# Fitting an antibody Fv to a helical Hpt domain

The site on this Hpt domain-containing protein, from a Gemmatimonadota bacterium, mixes small and aliphatic side chains with charged ones, on helices that end in a short tail. A binder has to cover the nonpolar surface without burying a charge that has no partner.

Target sequence: MNETVVIDMKAIERLHEWGGKRLVAQMIDLFLQQAPQRVDGLRQGLANGDVETVERSAHSLKSTAGNLGATELSDLAGKAESAASQRDLATVRSLLAGIEAEYARARDALAVMEGAAP

Starting Fv: VH: EVQLVESGAEVKKPGASVKVSCKASGYTFTSILMHWVRQAPGQRLEWMGWINPKSGITKYSQKFQDRVTITRDTSASTAYMELSSLRSEDTAIYYCARDYALDEYDLNARSRLVLDYWGQGTLVTVSS VL: QSALTQPASVSGSPGQSITISCTGTSSDIRNGNYVSWFQQHPGKAPKLMLYDFTKRPSGVSSRFSGSKSGNTASLTISGLQAEDEADYYCSSVGSDLRVVFGGGTKLTVL

Co-folded model of the target and the binder:
Amino acid sequence: MNETVVIDMKAIERLHEWGGKRLVAQMIDLFLQQAPQRVDGLRQGLANGDVETVERSAHSLKSTAGNLGATELSDLAGKAESAASQRDLATVRSLLAGIEAEYARARDALAVMEGAAP
Amino acid sequence: EVQLVESGAEVKKPGASVKVSCKASGYTFTSILMHWVRQAPGQRLEWMGWINPKSGITKYSQKFQDRVTITRDTSASTAYMELSSLRSEDTAIYYCARDYALDEYDLNARSRLVLDYWGQGTLVTVSS
Amino acid sequence: QSALTQPASVSGSPGQSITISCTGTSSDIRNGNYVSWFQQHPGKAPKLMLYDFTKRPSGVSSRFSGSKSGNTASLTISGLQAEDEADYYCSSVGSDLRVVFGGGTKLTVL
């Protein structure tokens, strides 16, 4: 049975230890602001055959998701990044639905967490 | 003192839309989730959705997701719930309620549901 | 969609204790999803009585207590008083971050 954890709280704990509740909130804001654009970049880059945009979007999504413990999203984005570095857009296309689903799950979880951080 | 003040009662025809407002005061509006909950006469509480007022991100009940839109105006510290394609069974009292974030940061990532302040309720009557 | 099951009604005499149960149809409560309890008198907005299964907000009498066992949360009211007569709702959040309320329990004080 697949792990259903959306956010690995060890990542959040590391951010909290480094910069307190303020840093956690800032990193959540950054993700919520930027991640939709990165998912759009994957979608548009696939439609246009633009490997460089796909690779950059996947890299950014992997990094920002990873920092917040959205590990499934970060893993899928990492696979998309690796495939794009090999110019394999067919593999990236096959990953897109999963990326979009995990983005939505991470987005909602982080939005609730943001409302819990004063 | 924390207050949530809702807009006044509404009478609507079937097929119309209604938009109920909830003005928050006494706390930082953008830091706390806001929920909308309704209750038809003699019936149970029904959750409609929540909004994060900072980001504008919403989550809706499956029952209402095709007809409800929750929004906010951060400059007015006000949340809104709009329900479209009204039917007689939408006759209900509509409440806003804040989901207070405890001063302690909870790193367990579980929803808390600390609905500690509620609006006074807005009666929406749908009749022909 | 997750559901929470409550008895439709419970009753007790002044001074006695009563317990209202709230059982999930899924494993959400067993898996640690928090439960809150609300009291509602006729014509009034709900009032938060307990959160995190057992915690009382400021101003709620210590006669109200909560517990959790397996996939069931419970609200216990000790020293029952006439003003405790009301409807009581539990609520929880599912794994999809949608909220559900129980069907409510009407408490009658005889």
């Amino acid at each position: 049975m697949n792990e259903t954890v959306v956010i690995d709280m060890k990542a959040i704990e590391r951010l909290h230890e480094w910069g307190g509740k303020r840093l956690v909130a800032q990193m959540i804001d950054l993700f919520l602001q930027q991640a939709p654009q990165r998912v759009d970049g994957l979608r548009q880059g696939l439609a246009n055959g633009d490997v460089e945009t796909v690779e950059r979007s996947a890299h950014s999504l992997k990094s920002t998701a990873g920092n917040l413990g959205a590990t499934e999203l970060s893993d899928l984005a990492g696979k998309a990044e690796s495939a794009a570095s090999q110019r394999d857009l067919a593999t990236v296309r096959s990953l897109l639905a999963g990326i979009e689903a995990e983005y939505a799950r991470a987005r909602d979880a982080l939005a609730v967490m943001e409302g819990a951080a004063p | 003192e924390v207050q949530l003040v809702e807009s006044g009662a509404e009478v609507k025809k079937p097929g119309a839309s209604v938009k109920v407002s909830c003005k928050a005061s006494g706390y930082t509006f953008t830091s706390i989730l806001m929920h909308w909950v309704r209750q038809a006469p003699g019936q149970r509480l029904e959750w409609m959705g929540w909004i994060n007022p900072k980001s504008g991100i919403t989550k809706y009940s499956q029952k209402f997701q095709d007809r409800v839109t929750i929004t906010r105006d951060t400059s007015a510290s006000t949340a809104y719930m709009e329900l479209s394609s009204l039917r007689s069974e939408d006759t209900a009292i509509y409440y806003c309620a804040r989901d207070y974030a405890l001063d302690e940061y909870d790193l367990n990532a579980r929803s808390r549901l600390v609905l500690d302040y509620w609006g006074q309720g807005t009666l929406v009557t749908v009749s022909s | 969609q997750s559901a929470l099951t409550q008895p439709a009604s419970v009753s007790g005499s002044p001074g006695q204790s009563i317990t209202i149960s709230c059982t999930g149809t899924s494993s959400d409560i067993r898996n640690g999803n928090y439960v809150s309890w609300f009291q509602q008198h006729p014509g009034k907005a709900p009032k938060l009585m307990l959160y995190d299964f057992t915690k009382r907000p400021s101003g709620v009498s210590s006669r109200f207590s909560g517990s959790k066992s397996g996939n069931t949360a419970s609200l216990t009211i000790s020293g029952l008083q006439a003003e405790d007569e009301a409807d009581y709702y539990c609520s929880s959040v599912g794994s999809d971050l949608r909220v559900v309320f129980g069907g409510g329990t009407k408490l009658t004080v005889l």

All structures and binding effects here were computed, and none was tested experimentally. Binder residues are marked HC (heavy chain) or LC (light chain), numbered sequentially along each, and unmarked residues belong to the target. Each mutant was made from, and compared with, the best design so far, called the template.

## 1. HC I32R/L33F/A101S

In CDR-H1, HC Ile32 grazed Gly115 and HC Leu33 packed on Val112, while HC Ala101 in CDR-H3 lay against Ala116. In silico, the mutations lowered affinity sharply. No reliable pose emerged. Added bulk or polarity may have suited this small, nonpolar patch poorly.

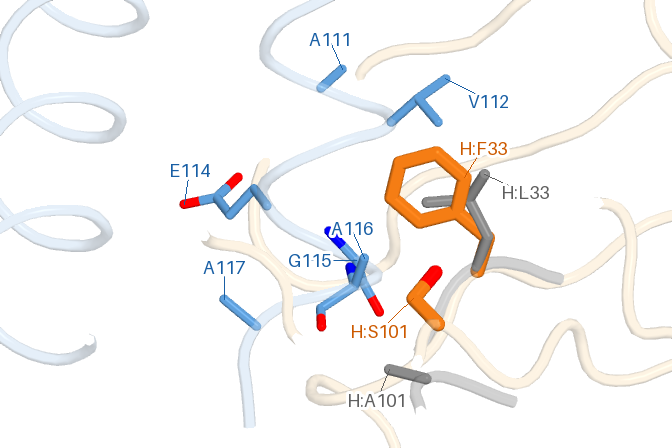
HC L33F/A101S overlaid on the template pose near Val112 and Ala116, with old side chains gray, new ones orange and target residues blue. The close-ups each come from a single predicted structure, whose polar contacts are dashed; the text goes by what most predictions agree on, which may be fewer bonds.

## 2. HC E104M/A109K and LC L97I

HC Glu104 and HC Ala109 lightly touched Lys21 and Met113, respectively, and LC Leu97 in CDR-L3 packed on Asp108 and Ala109. The mutant was predicted to come out far behind the template. Its placement was uncertain, but losing an acid near Lys21 and adding a charge near Met113 were both plausible costs.

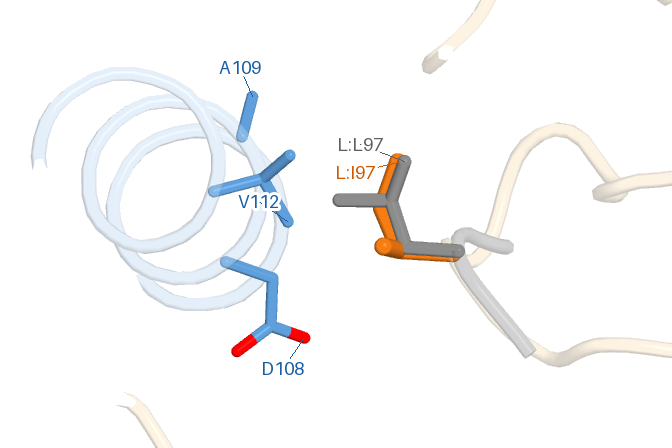
LC L97I beside Asp108, Ala109 and Val112.

## 3. HC L33V/D103F/Y105R/L107R

HC Leu33 covered Val112. In CDR-H3, HC Asp103 brushed Lys21, HC Tyr105 packed on Ile12, Lys21 and Ala117, and HC Leu107 met Met9. The modelled interaction was greatly weakened, with no dependable pose. Two arginines may have been poor substitutes on largely nonpolar surface next to a lysine.

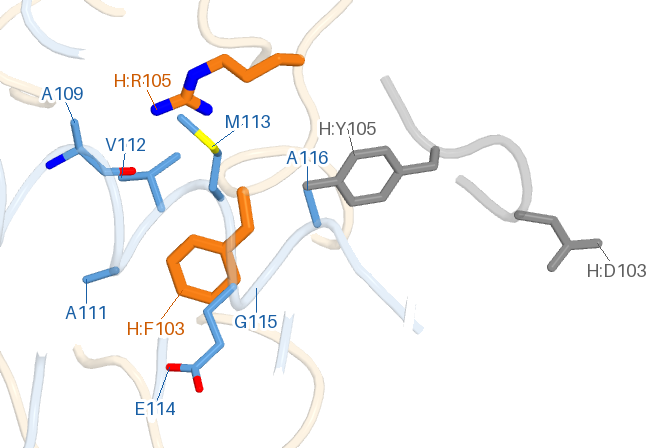
HC Y105R/D103F overlaid on the template pose, with target residues including Val112, Met113 and Ala116.

## 4. HC L33F/S55P/I57T

HC Leu33 rested on Val112. In CDR-H2, HC Ser55 skimmed Leu32 and Glu114, and HC Ile57 packed on Leu32, Arg107 and Ala111. Per the model, binding moved steeply downward. The complex was too uncertain to read. Proline may have strained the loop, and threonine offered less hydrocarbon than isoleucine.

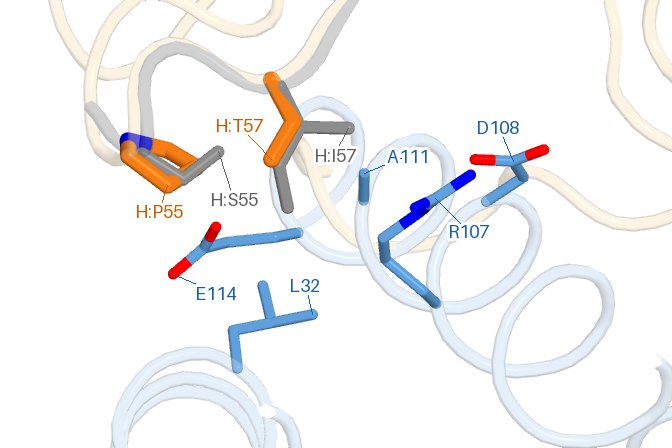
HC I57T/S55P overlaid on the template pose near Leu32, Arg107, Ala111 and Glu114.

## 5. HC L33F/D103V/L107R/N108D

HC Leu33 and HC Leu107 packed on Val112 and Met9, HC Asp103 grazed Lys21, and HC Asn108 had no lasting contact. This variant probably bound far worse, as modelled, and found no convincing pose. HC L33F had now appeared in three poor mutants, though always with other suspects.

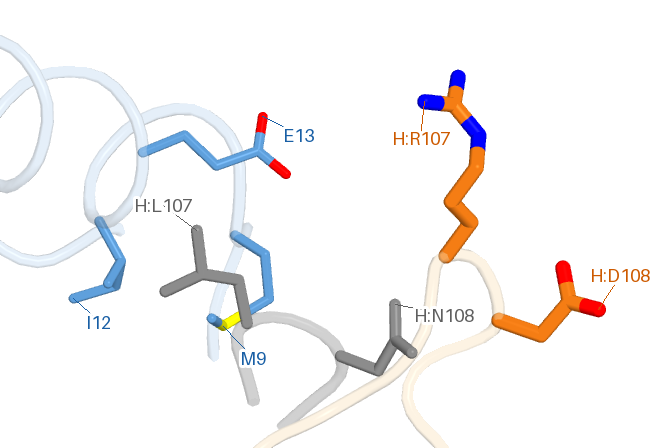
HC L107R/N108D overlaid on the template pose near Met9, Ile12 and Glu13.

## 6. HC S31D/I57L/A109Y

HC Ser31 lightly touched Glu114 and Gly115, HC Ile57 packed on Leu32, Arg107 and Ala111, and HC Ala109 just reached Met113. The mutations were expected to leave the Fv binding much less tightly. No pose could be trusted, although repulsion between the new aspartate and Glu114 was one possible cause.

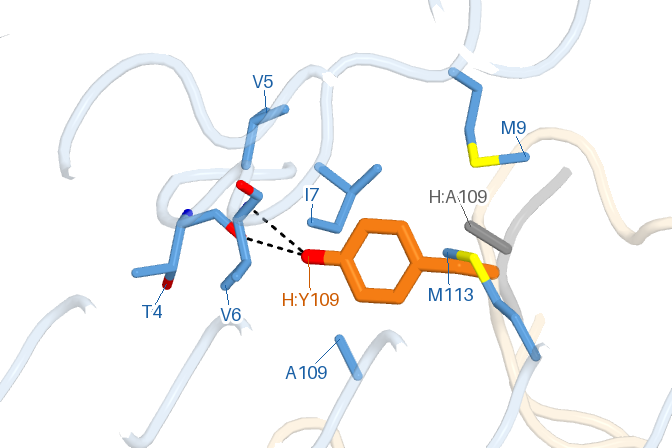
HC A109Y with target residues including Ile7, Met9 and Met113.

## 7. HC I32L/K59I/D103Y/Y105I

HC Lys59 in CDR-H2 formed a salt bridge with Asp108, and HC Tyr105 lay on Ile12, Lys21 and Ala117. HC Ile32 and HC Asp103 only brushed Gly115 and Lys21. Computed affinity fell sharply, and the pose was unresolved. Isoleucine could not replace the charge pairing with Asp108, which may have contributed.

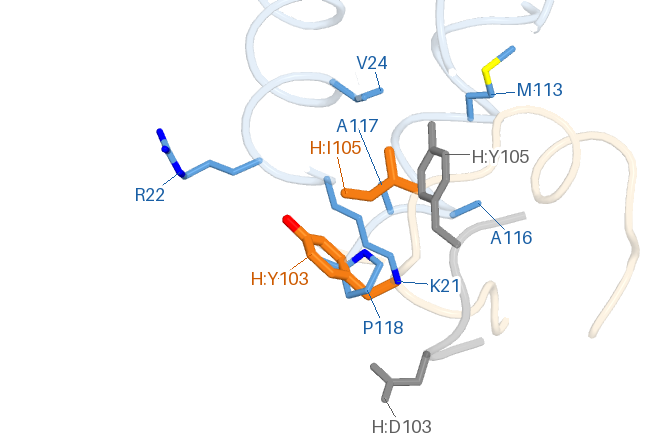
HC Y105I/D103Y overlaid on the template pose near Lys21, Val24 and Ala117.

## 8. HC K54E/I57L/Y105N

HC Lys54 paired with Asp29 and packed on Glu114. HC Ile57 covered Leu32, Arg107 and Ala111, and HC Tyr105 covered Ile12, Lys21 and Ala117. The prediction put the mutant far behind the template, without a credible pose. Reversing a charge beside two target acids was a likely liability.

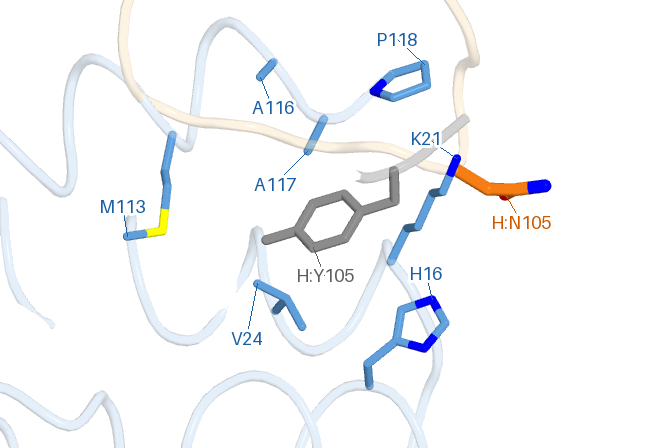
HC Y105N overlaid on the template pose near His16, Lys21, Val24 and Ala117.

## 9. HC L33Y/Y105S/L107V and LC L97F

All four original residues made packing contacts: HC Leu33 with Val112, HC Tyr105 with Ile12, Lys21 and Ala117, HC Leu107 with Met9, and LC Leu97 with Asp108 and Ala109. The predicted interaction was much weakened and had no settled geometry. Enlarging two side chains while shrinking two others may have spoiled the fit.

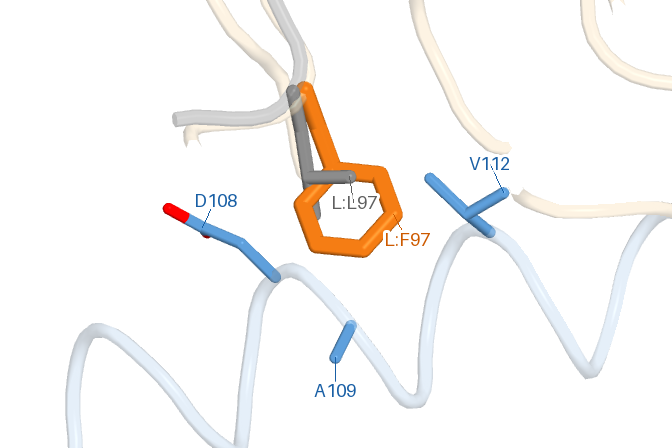
LC L97F overlaid on the template pose beside Asp108, Ala109 and Val112.

## 10. HC M34I/Y105G and LC R98K

Only HC Tyr105 had steady contacts, with Ile12, Lys21 and Ala117. Modelled binding dropped far below the template's, and no firm pose appeared. Glycine removed the side chain and presumably loosened CDR-H3, though indirect effects of the other mutations remained possible.

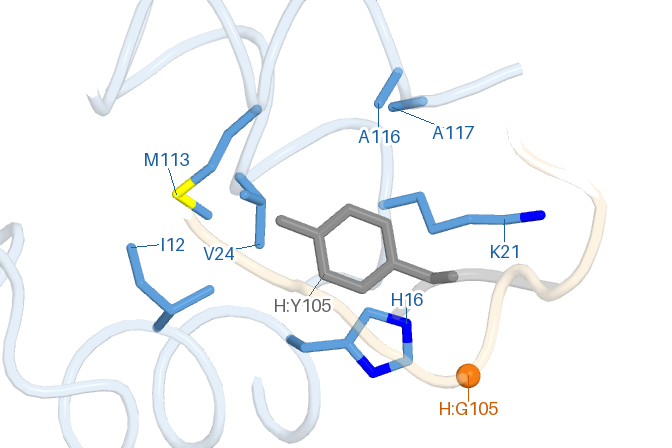
HC Y105G near Ile12, His16, Lys21 and Ala117.

## 11. HC S55R/A109Y/R112Y

HC Ser55 skimmed Leu32 and Glu114, HC Ala109 grazed Met113, and HC Arg112 in CDR-H3 had no steady partner. The variant was predicted to bind better, and it became the template.

The pose shifted. HC Arg55 packed on Asp29, Leu32 and Glu114 and formed salt bridges with both acids. HC Tyr109 covered Met9, Ile12, Val24 and Met113, while HC Tyr112 made no lasting contact. HC Trp50 gained packing on Asp108, but HC Lys54 lost its bridge to Asp29, HC Ile57 lost Leu32 and HC Tyr105 lost Ile12.

Arginine seemed well suited to reach across a leucine to two carboxylates. The credit could not be divided, however, and mutant 6 showed that HC A109Y did not guarantee a gain.

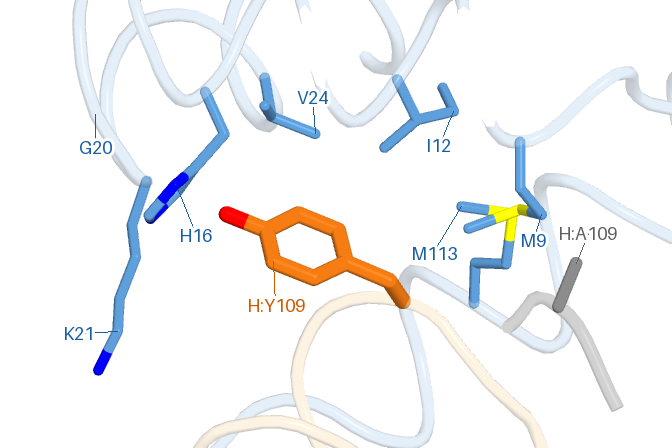
HC A109Y near Met9, Ile12, Val24 and Met113, with the previous binder overlaid on the mutant's pose.

## 12. HC W50R/L107I and LC L97V

HC Trp50 in CDR-H2 packed on Asp108, Ala111 and Val112, and LC Leu97 on Asp108 and Ala109. HC Leu107 had no steady contact in this template. The mutations were expected to loosen binding greatly, and they gave no reliable pose. Losing the broad indole face against the helix was a plausible cause.

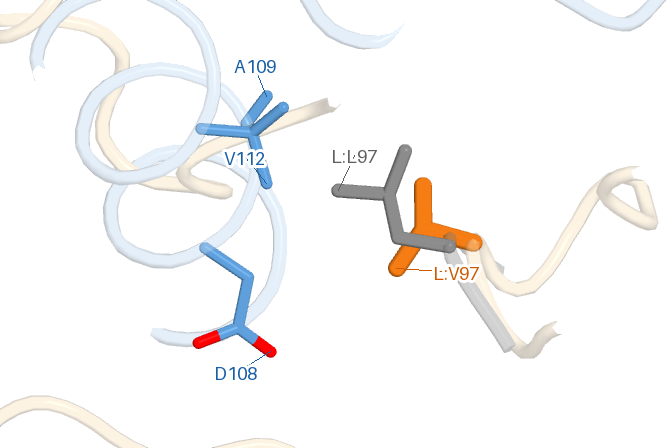
LC L97V overlaid on the template pose beside Asp108, Ala109 and Val112.

## 13. HC A101P/Y105I and LC V93R

HC Ala101 now only grazed Ala116, and neither HC Tyr105 nor LC Val93 in CDR-L3 held a steady contact. In silico, affinity rose, and all three mutations were carried forward.

HC Pro101 packed on Pro118, HC Ile105 packed on His16, and LC Arg93 brushed Val112. Proline may have stiffened CDR-H3 while adding a nonpolar contact with the tail. HC Y105I had also been in mutant 7, so its effect apparently depended on the pose or on its companions.

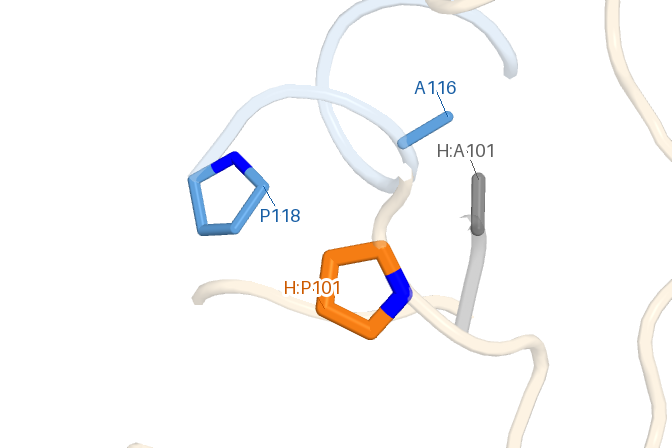
HC A101P beside Ala116 and Pro118, with the previous binder overlaid on the mutant's pose.

## 14. HC R55S/P101A/I105Y

These mutations restored three starting residues. HC Arg55 had bridged Asp29 and Glu114 and packed on Leu32, HC Pro101 had met Pro118, and HC Ile105 had met His16. The mutant was predicted to land far behind the template, with no dependable pose. This supported the three template residues as a group without singling one out.

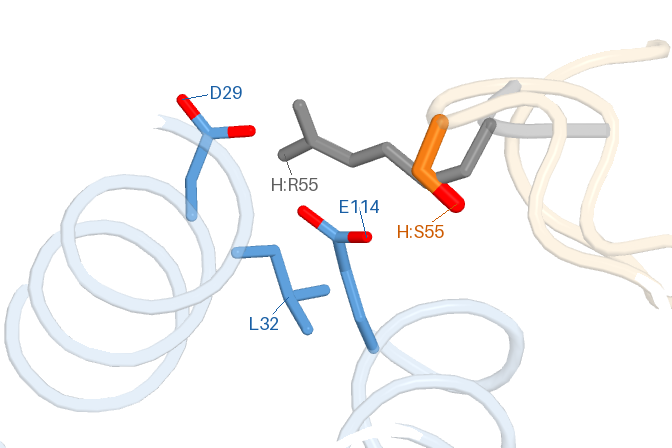
HC R55S beside Asp29, Leu32 and Glu114.

## 15. HC Y100R/Y109T/D116A and LC D96N

HC Tyr109 packed on Met9, Ile12, Val24, Met113 and Ala117. HC Tyr100 and HC Asp116 in CDR-H3 and LC Asp96 in CDR-L3 had no steady contacts. The modelled interaction was greatly strengthened, and this mutant became the template.

The pose shifted again. HC Thr109 packed only on Met9, HC Arg100 grazed Ala116, and HC Ala116 and LC Asn96 had no lasting partners. HC Leu33 gained packing on Gly115, and new backbone-to-backbone hydrogen bonds joined HC Leu33 to Gly115 and HC Leu102 to Ala116.

The smaller threonine may have let the loops settle against the target's end. The more positive net charge might also have suited the acidic site, but neither explanation was isolated.

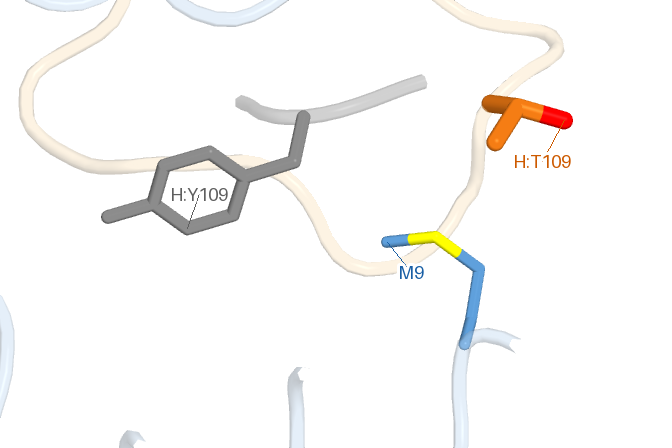
HC Y109T beside Met9, with the previous binder overlaid on the mutant's pose.

## 16. HC S31N/I57T/L102F

HC Ser31 packed on Pro118 and HC Ile57 on Arg107 and Ala111. HC Leu102 both packed on Ala116 and hydrogen-bonded to its backbone. Per the model, binding moved sharply downward.

HC Asn31 only skimmed Glu114 through Pro118, and HC Thr57 barely reached Arg107 and Ala111. HC Phe102 lost the hold on Ala116 and merely grazed Pro118. HC Leu107 gained packing on His16, but HC Ile105 lost Val24. The larger side chains may have displaced the tail while threonine thinned the packing on the helix.

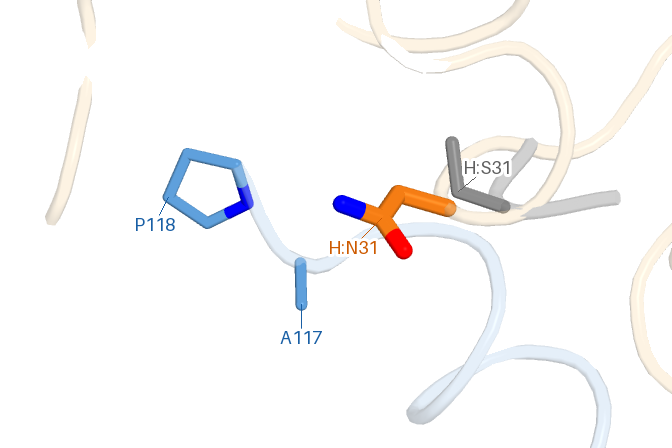
HC S31N beside Ala117 and Pro118.

## 17. HC L33R/N52R/P101L/L107I

HC Leu33 packed on Val112 and Gly115, with a backbone bond to the latter. HC Asn52 in CDR-H2 hydrogen-bonded to Glu114 and the Ala111 backbone. HC Pro101 met Pro118, and HC Leu107 covered Met9, Ile12 and Glu13. The variant was predicted to bind far worse and had no convincing pose. Two long, charged side chains may have crowded closely fitted positions.

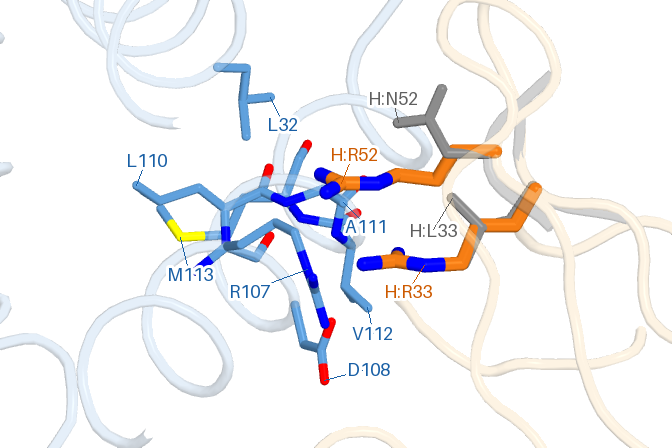
HC N52R/L33R overlaid on the template pose near Leu32, Asp108, Ala111 and Val112.

## The final design and what the target favored

Mutant 15 was the best design, with a confidently modelled interface and predicted binding far better than the start's. It carried HC S55R/Y100R/A101P/Y105I/A109T/R112Y/D116A and LC V93R/D96N.

Final Fv: VH: EVQLVESGAEVKKPGASVKVSCKASGYTFTSILMHWVRQAPGQRLEWMGWINPKRGITKYSQKFQDRVTITRDTSASTAYMELSSLRSEDTAIYYCARDRPLDEIDLNTRSYLVLAYWGQGTLVTVSS VL: QSALTQPASVSGSPGQSITISCTGTSSDIRNGNYVSWFQQHPGKAPKLMLYDFTKRPSGVSSRFSGSKSGNTASLTISGLQAEDEADYYCSSRGSNLRVVFGGGTKLTVL

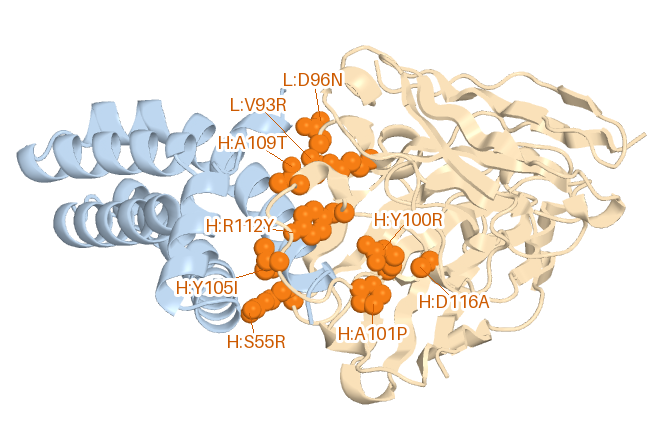
The final complex, with the target pale blue, the binder pale orange and side chains that differ from the start as orange spheres.

Since mutations always came in groups, the preferences at single positions were inferences. On the helix around Ala111 and Val112, the predictions favored nonpolar packing from HC Leu33, HC Trp50, HC Ile57 and LC Leu97. HC Tyr112 and HC Leu113 also reached Val112 in the final pose. The surrounding acids favored positive partners, HC Arg55 for Asp29 and Glu114 and HC Lys59 for Asp108, with the compact HC Asn52 bonding to Glu114 and the Ala111 backbone.

The target's end favored a close approach, with backbone bonds from HC Leu33 and HC Leu102 and the small HC Ser31 and HC Pro101 against Pro118. The rest of CDR-H3 favored aliphatic HC Ile105 on Val24, Met113 and Ala117, HC Leu107 on Met9, Ile12 and Glu13, and a modest HC Thr109 on Met9. Polar contacts completed the site, from HC Glu104 to His16 and from the HC Asp103 backbone to Lys21.

The predictions argued against aromatic or charged replacements at HC position 33, arginine at HC positions 50, 52 or 107, new acids facing Asp29 or Glu114, and extra bulk at HC positions 31 and 102. They favored residues that let the loops sit closely on the target, even at the cost of a large side chain's own contacts.